The target is the bacterial CRISPR-associated endoribonuclease Cas2.

Target sequence: MRVLVMFDLPVVTKRERRTATKFRKYLLNEGYVMLQYSIYYRICNGYDMAKKFSYQIENHVPEKGSVRMLTLTEKQFSEMRLLVGDPLPNEEKVKSDNLTVF

Starting nanobody, numbered sequentially along the chain: QVQLVESGGGVVQPGRSLRLSCAASGFTSDILQMGWYRQAPGKQRELVASISSKSSTKNYADSVKGRFTISRDNSKNTMYLQMNSLKPEDTAVYYCATETDDEDDVDPSLHWGQGTQVTVSS

Structure prediction before any mutation:
């Protein structure tokens, strides 16, 4: 099974950005990986593990914004379609201007 | 100037092993999560294995569980994927990816390597 976490957190103030980063860091430390911006997932071995992660997240969600969770089967996740976009974010070196493209 | 450099790919017969390496450099912050992804021709990119730095949590796709082992050396910012009992279905370009603890980055993103080809053919 996969637990999908989607969030939309305020990032206008420095405190808000720190709060959003702290939540993202929590997800990464708990074994979540990014699917796309603000959407993360974790592989879970069965429904009980998925419920455990759901309860743990409730203690780490920020007070503002939205955080949504959905548990998917492996089949449901594998059927997710990439309708537009490149599976590689880009062929350039990350975030550096004027670098050689591969 | 962030770089991820994969190595260790190649052409091997079914049942053989390969070890992939991903060396990370140019990061100004801690690397929190590293993962291996693969993309076969005509298919979507899929997560193969991931490892977190703090919890030592390792995750594997069902298709590789028991055959592949992910590890990392935090002192060298290097991640490894040991691939045993390789099958033709494992043929793909393998990418390493990472996400960092960079609060100065306005738009956090995955950082990707260029990929290394693994071909399993008799």
């Amino acid at each position: 099974m996969r637990v999908l976490v989607m969030f939309d957190l305020p990032v206008v103030t420095k405190r808000e950005r720190r709060t959003a980063t702290k939540f993202r860091k929590y997800l990464l430390n708990e074994g979540y990986v990014m699917l796309q911006y603000s959407i993360y997932y974790r592989i879970c071995n069965g429904y009980d593990m998925a419920k455990k992660f759901s309860y743990q997240i409730e203690n780490h969600v920020p007070e503002k914004g939205s955080v949504r969770m959905l548990t998917l089967t492996e089949k449901q996740f594998s059927e997710m379609r990439l309708l537009v976009g490149d599976p590689l974010p880009n062929e350039e070196k990350v975030k550096s201007d004027n670098l050689t493209v591969f | 100037q962030v770089q991820l450099v994969e190595s260790g790919g190649g052409v091997v017969q079914p049942g053989r092993s390969l070890r992939l390496s991903c060396a990370a450099s140019g990061f100004t912050s801690d690397i929190l999560q590293m993962g291996w992804y693969r993309q076969a021709p005509g298919k979507q990119r899929e997560l193969v294995a991931s490892i977190s730095s703090k919890s030592s949590t390792k995750n594997y796709a069902d298709s590789v569980k028991g055959r592949f082992t992910i590890s990392r050396d935090n002192s060298k910012n290097t991640m490894y994927l040991q691939m045993n009992s390789l099958k033709p279905e494992d043929t793909a370009v393998y990418y390493c990816a990472t996400e960092t603890d960079d609060e100065d980055d306005v738009d956090p993103s995955l950082h990707w390597g260029q990929g290394t080809q693994v071909t399993v053919s008799s």

Every gain, loss or tie described here, like every structure, is computed rather than measured.

## Candidate 1

What happens if the binder's CDR3 loop takes P108V+H111T?

Prediction: The candidate ranks lower than the starting design, which remains the baseline. Binder P108 originally rests against target R24 and Y37, and binder H111 against target V94. The mutant has no reliable modelled pose, and neither mutation can be blamed alone.

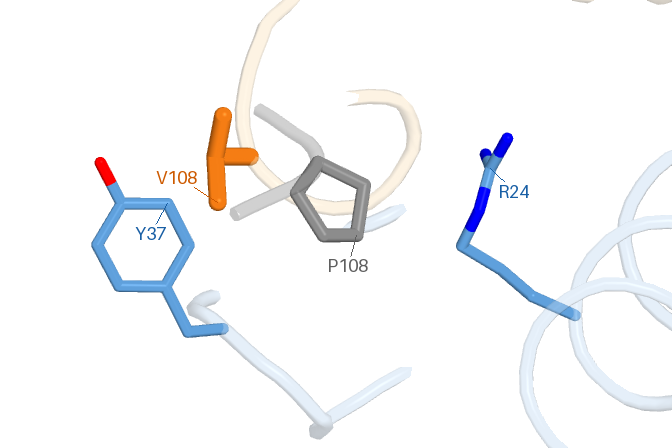
P108V is shown near target R24 and Y37, with the old side chain gray, the new one orange and target residues blue. In every panel, a dashed line is a polar contact in that particular model; the text goes by what most predictions agree on, which may be fewer bonds.

## Candidate 2

How does K54Y, an aromatic ring replacing a charge in CDR2, fare?

Prediction: It is a poorer predicted binder. The lysine lies against target N29. A rigid ring may fit there less easily than a flexible chain, but the mutant's placement is too uncertain to tell.

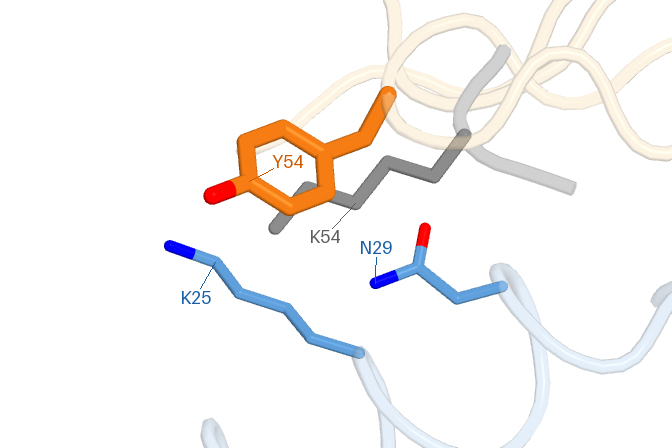
K54Y is shown beside target K25 and N29.

## Candidate 3

What does L32F+D101T, spanning CDR1 and CDR3, do?

Prediction: The ranking is essentially unchanged, so the baseline stays. Phenylalanine touches target K25 and L28, as leucine does. Threonine gives up the salt bridge to target K25 but still touches it, along with T21. Other CDR3 contacts rearrange, and gains may offset losses.

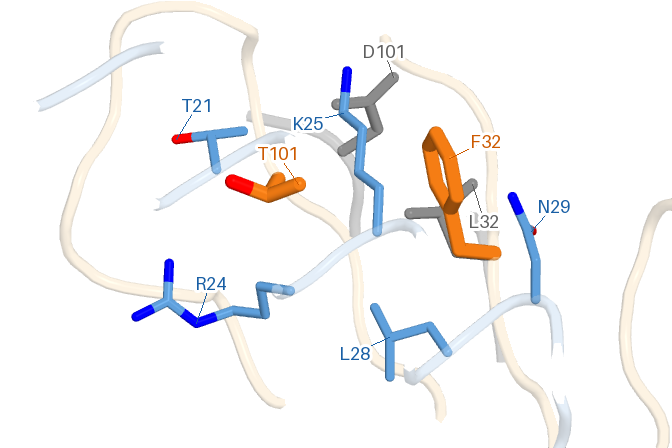
L32F+D101T is shown with target T21, R24, K25, L28 and N29.

## Candidate 4

What follows when E99M+D107Y replaces two acidic residues in CDR3?

Prediction: Predicted affinity rises, and this becomes the baseline. Binder E99 forms a salt bridge with target R24 and a hydrogen bond with Y40. Methionine loses both, keeps contact with target L28 and adds M34. Binder D107 only grazes target Y37, whereas tyrosine lies against both Y37 and R24.

Methionine plausibly suits the nonpolar patch, while the ring offers a broad face to arginine and tyrosine. The gain belongs to the pair, since neither mutation is tested alone.

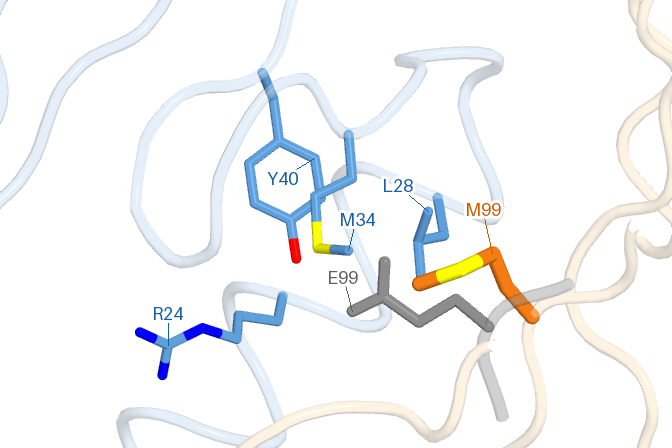
E99M is shown among target R24, L28, M34 and Y40.

## Candidate 5

Where does N59Q+V106P, in CDR2 and CDR3, rank against this baseline?

Prediction: It ranks lower. Glutamine keeps the asparagine's contacts with target G31 and I43 and adds a hydrogen bond to the I43 backbone. Proline loses the valine's packing against target V11 and R17, and its backbone bonds to target R24 instead of T21. Lost packing may matter, though this pair cannot separate the causes.

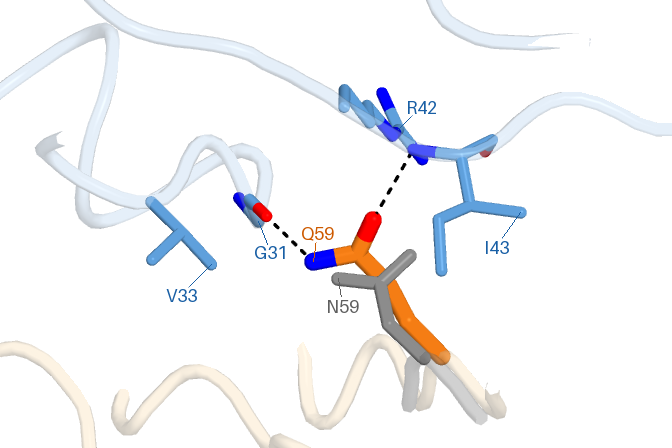
N59Q is shown with target G31, V33, R42 and I43.

## Candidate 6

How does the binder respond to Q33H+N59S, in CDR1 and CDR2?

Prediction: Predicted affinity falls sharply. In the baseline, both amide residues hydrogen-bond to the target's backbone, Q33 at target L28 and Y32, and N59 at target G31. Histidine and the shorter serine may not reproduce that geometry, though no dependable pose emerges to check.

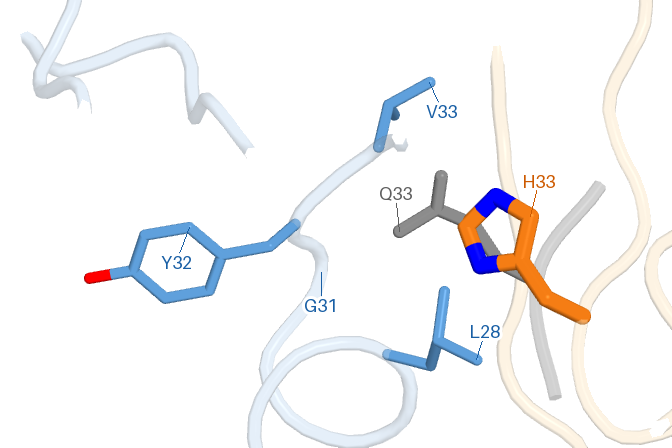
Q33H is shown near target L28, G31, Y32 and V33.

## Candidate 7

What comes of S55Y+H111V, in CDR2 and CDR3?

Prediction: It ranks about level with the baseline and is not kept. Tyrosine exchanges the serine's hydrogen bond to the target N29 backbone for packing against N29 and E30, perhaps an even trade. Binder position 111 has no consistent target contact with either side chain.

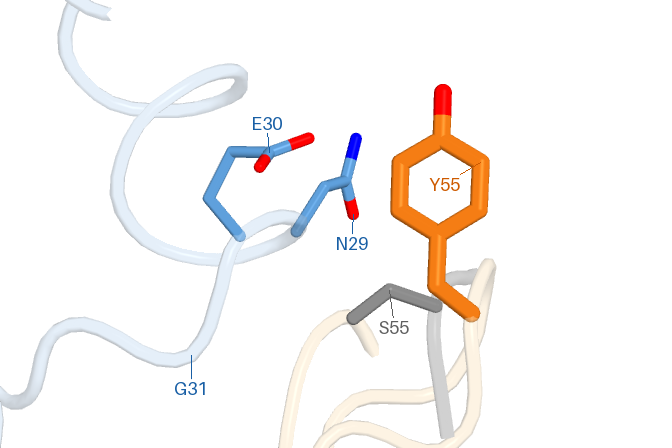
S55Y is shown beside target N29, E30 and G31.

## Candidate 8

What if CDR1 and CDR2 take more hydrophobic residues, with Q33I+N59Y?

Prediction: This is a far poorer predicted binder, and it cannot be placed on the target with confidence. Isoleucine's side chain cannot hydrogen-bond to the backbone of target L28 and Y32, and tyrosine is much bulkier than the asparagine beside target G31 and I43. Together with candidate 6, this suggests that at least one of the two amides is important.

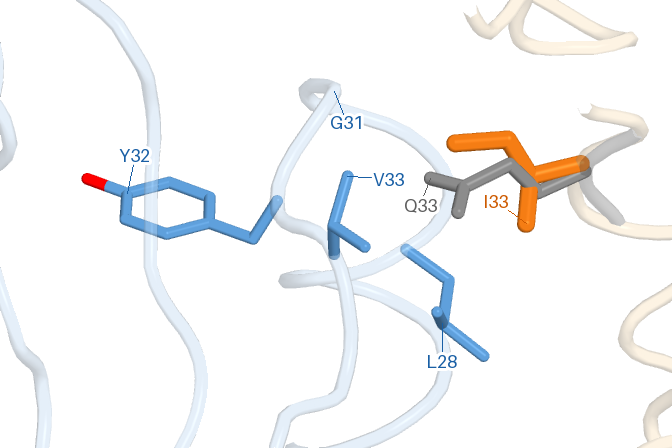
Q33I is laid onto the baseline's pose, near target L28, G31, Y32 and V33.

## Candidate 9

What does the CDR3 mutation V106P do alone?

Prediction: It is expected to reduce affinity. Proline still touches target V11 but loses R17, and the backbone hydrogen bond again moves from target T21 to R24. Proline lacks a backbone NH and restricts the loop's shape, either of which could explain the cost.

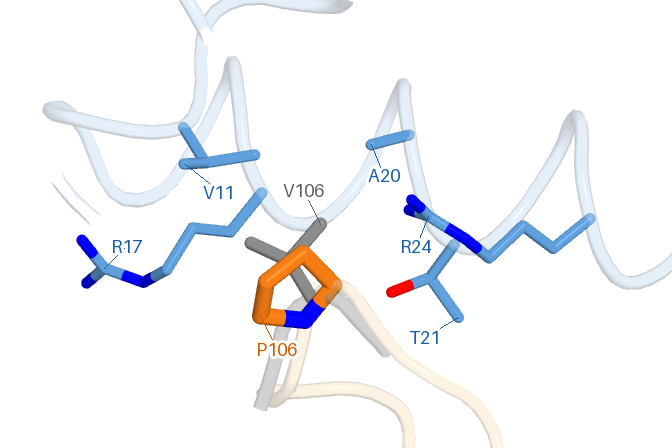
V106P is shown with target V11, R17, A20, T21 and R24.

## Candidate 10

What is the effect of lengthening a CDR3 acid with D105E?

Prediction: Predicted affinity holds about steady, and the baseline stays. Aspartate just brushes target T21, while the glutamate variant makes a hydrogen bond to target R24 through its own backbone. Neither forms a salt bridge, which may be why length matters little.

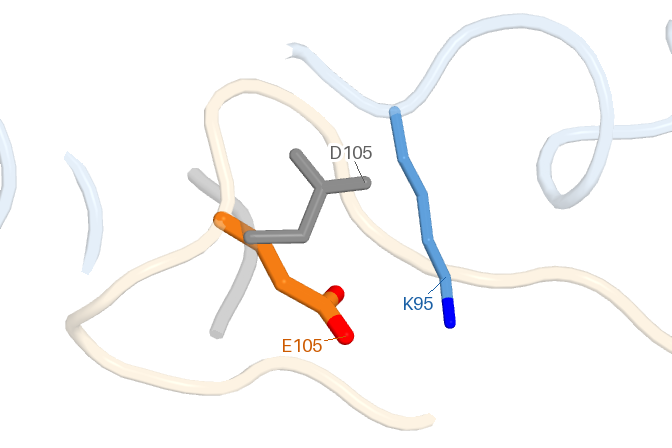
D105E is shown with target K95.

## Candidate 11

How does S52G, which removes a CDR2 side chain, compare?

Prediction: The candidate ranks lower. Serine sits against target N29 and hydrogen-bonds to its backbone, whereas glycine hardly reaches target L28 or N29. Binder K54 and S55 also lose their contacts with N29, although binder S53 gains one. Lost packing and a more flexible loop are plausible causes.

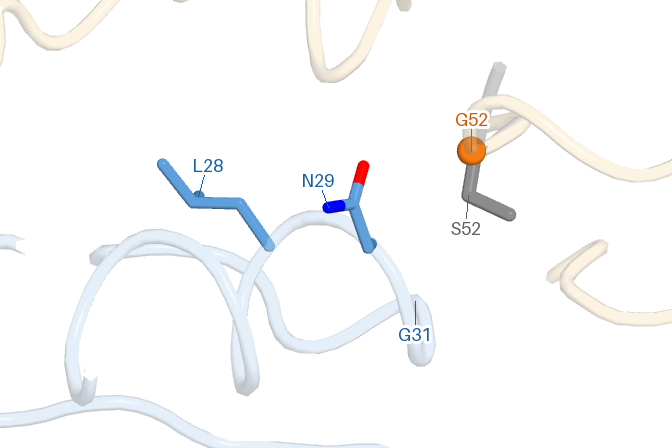
S52G is shown near target L28, N29 and G31.

## Candidate 12

How does S52A, at the same position, compare?

Prediction: It ranks higher and becomes the baseline. Alanine loses the hydrogen bond but stays packed against target N29. Elsewhere, binder N59 adds a bond to the target I43 backbone, and binder Y37 meets target L88. Set beside glycine, this suggests that a small side chain is useful here and the hydroxyl is dispensable.

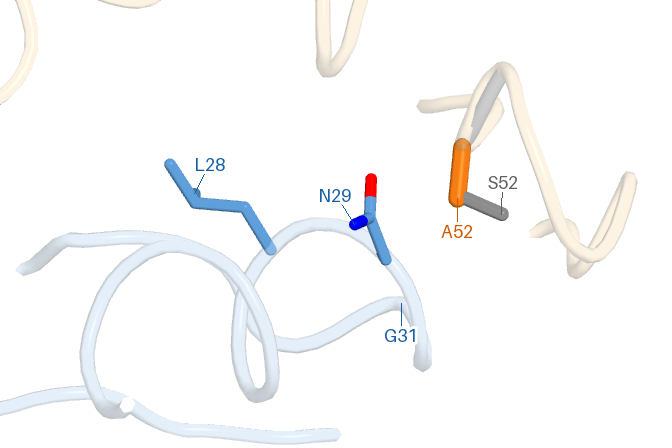
S52A is shown near target L28, N29 and G31.

## Candidate 13

What happens when N59Q, in CDR2, is the only mutation to this baseline?

Prediction: Predicted affinity falls. Like asparagine, glutamine bonds to the backbone of target G31 and I43 and rests on I43, so its own contacts do not explain the drop. The longer side chain may nudge the binder, since binder T57 loses target G31 and binder W112 loses target L88.

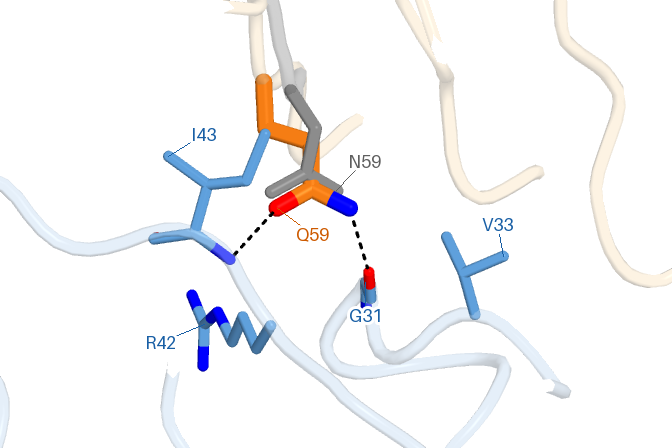
N59Q is shown beside target G31, V33, R42 and I43.

## Candidate 14

Where does L32T+A52L, in CDR1 and CDR2, land?

Prediction: It ranks far lower and yields no trustworthy pose. Threonine offers less nonpolar surface where binder L32 meets target K25 and L28, and leucine may be too large for the alanine's place against target N29. Either mutation, or both, could be responsible.

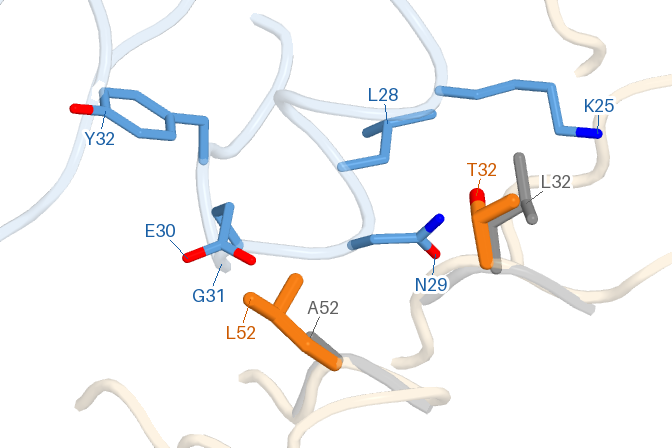
L32T+A52L is laid onto the baseline's pose, near target K25, L28, N29, E30, G31 and Y32.

## Candidate 15

What results from S53V+T57Q, both in CDR2?

Prediction: The pair is expected to enhance affinity and is carried into the baseline. Binder T57 touches target G31, while the longer glutamine reaches target E30 and R42 and hydrogen-bonds to R42. A neutral amide plausibly suits these oppositely charged neighbours. Binder position 53 makes no lasting target contact before or after, so the contacts point to Q57, but an indirect contribution from V53 remains possible.

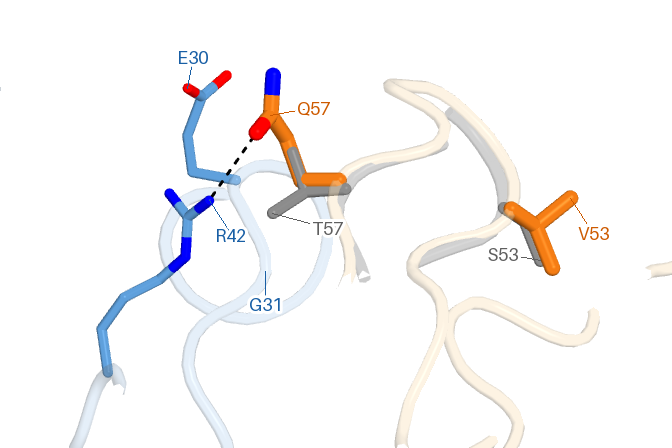
S53V+T57Q is shown with target E30, G31 and R42.

## Candidate 16

How does S50D+L110I, in CDR2 and CDR3, fare?

Prediction: It is a much poorer predicted binder, so the baseline stays. Binder S50 only skims target V33, and binder L110 lightly touches target P89 and E91. Aspartate might put a charge against a nonpolar surface, but such slight contacts, with no reliable mutant pose, leave the cause unresolved.

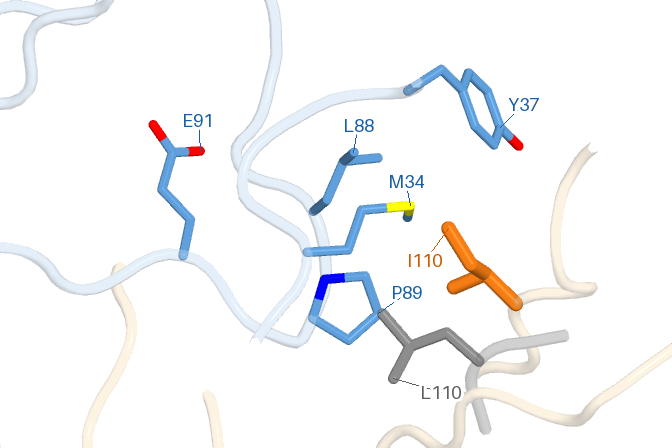
L110I is shown among target M34, Y37, L88, P89 and E91.

## What the predictions favor

The best design is candidate 15, which carries S52A+S53V+T57Q+E99M+D107Y. It ranks far higher than the start, and its interface is predicted with moderate confidence.

Final sequence: QVQLVESGGGVVQPGRSLRLSCAASGFTSDILQMGWYRQAPGKQRELVASIAVKSSQKNYADSVKGRFTISRDNSKNTMYLQMNSLKPEDTAVYYCATMTDDEDDVYPSLHWGQGTQVTVSS

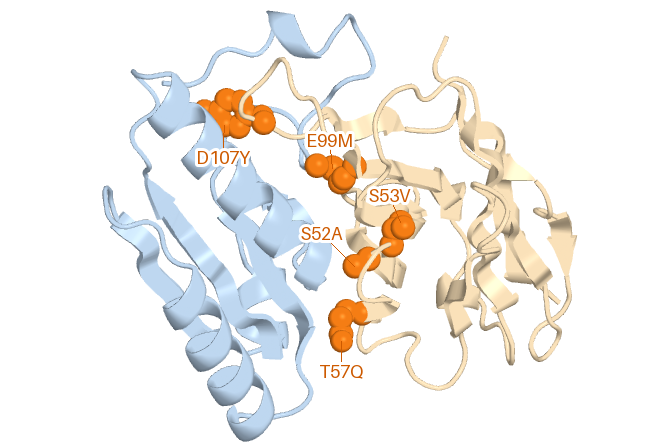
The whole final complex is shown with the target pale blue, the binder pale orange and the side chains that differ from the start as orange spheres.

In the binder's CDR3, the predictions favor nonpolar and aromatic packing: M99 against target L28 and M34, together with Y107 against target R24 and Y37, and V106 against target V11 and R17. In CDR1, a large nonpolar residue at position 32 covers target K25 and L28.

Along the target's backbone, they favor the original amides, with binder Q33 bonding to target L28 and Y32, and binder N59 to target G31 and I43. CDR2 does best with a small alanine at 52 against target N29 and, alongside V53, a long polar glutamine at 57 reaching target E30 and R42.

The predictions argue against glycine at binder position 52, tyrosine at 54, glutamine at 59 and proline at 106. They also disfavor P108V+H111T and, more strongly, L32T+A52L, S50D+L110I and replacing Q33 and N59 together, though that evidence applies only to the pairs.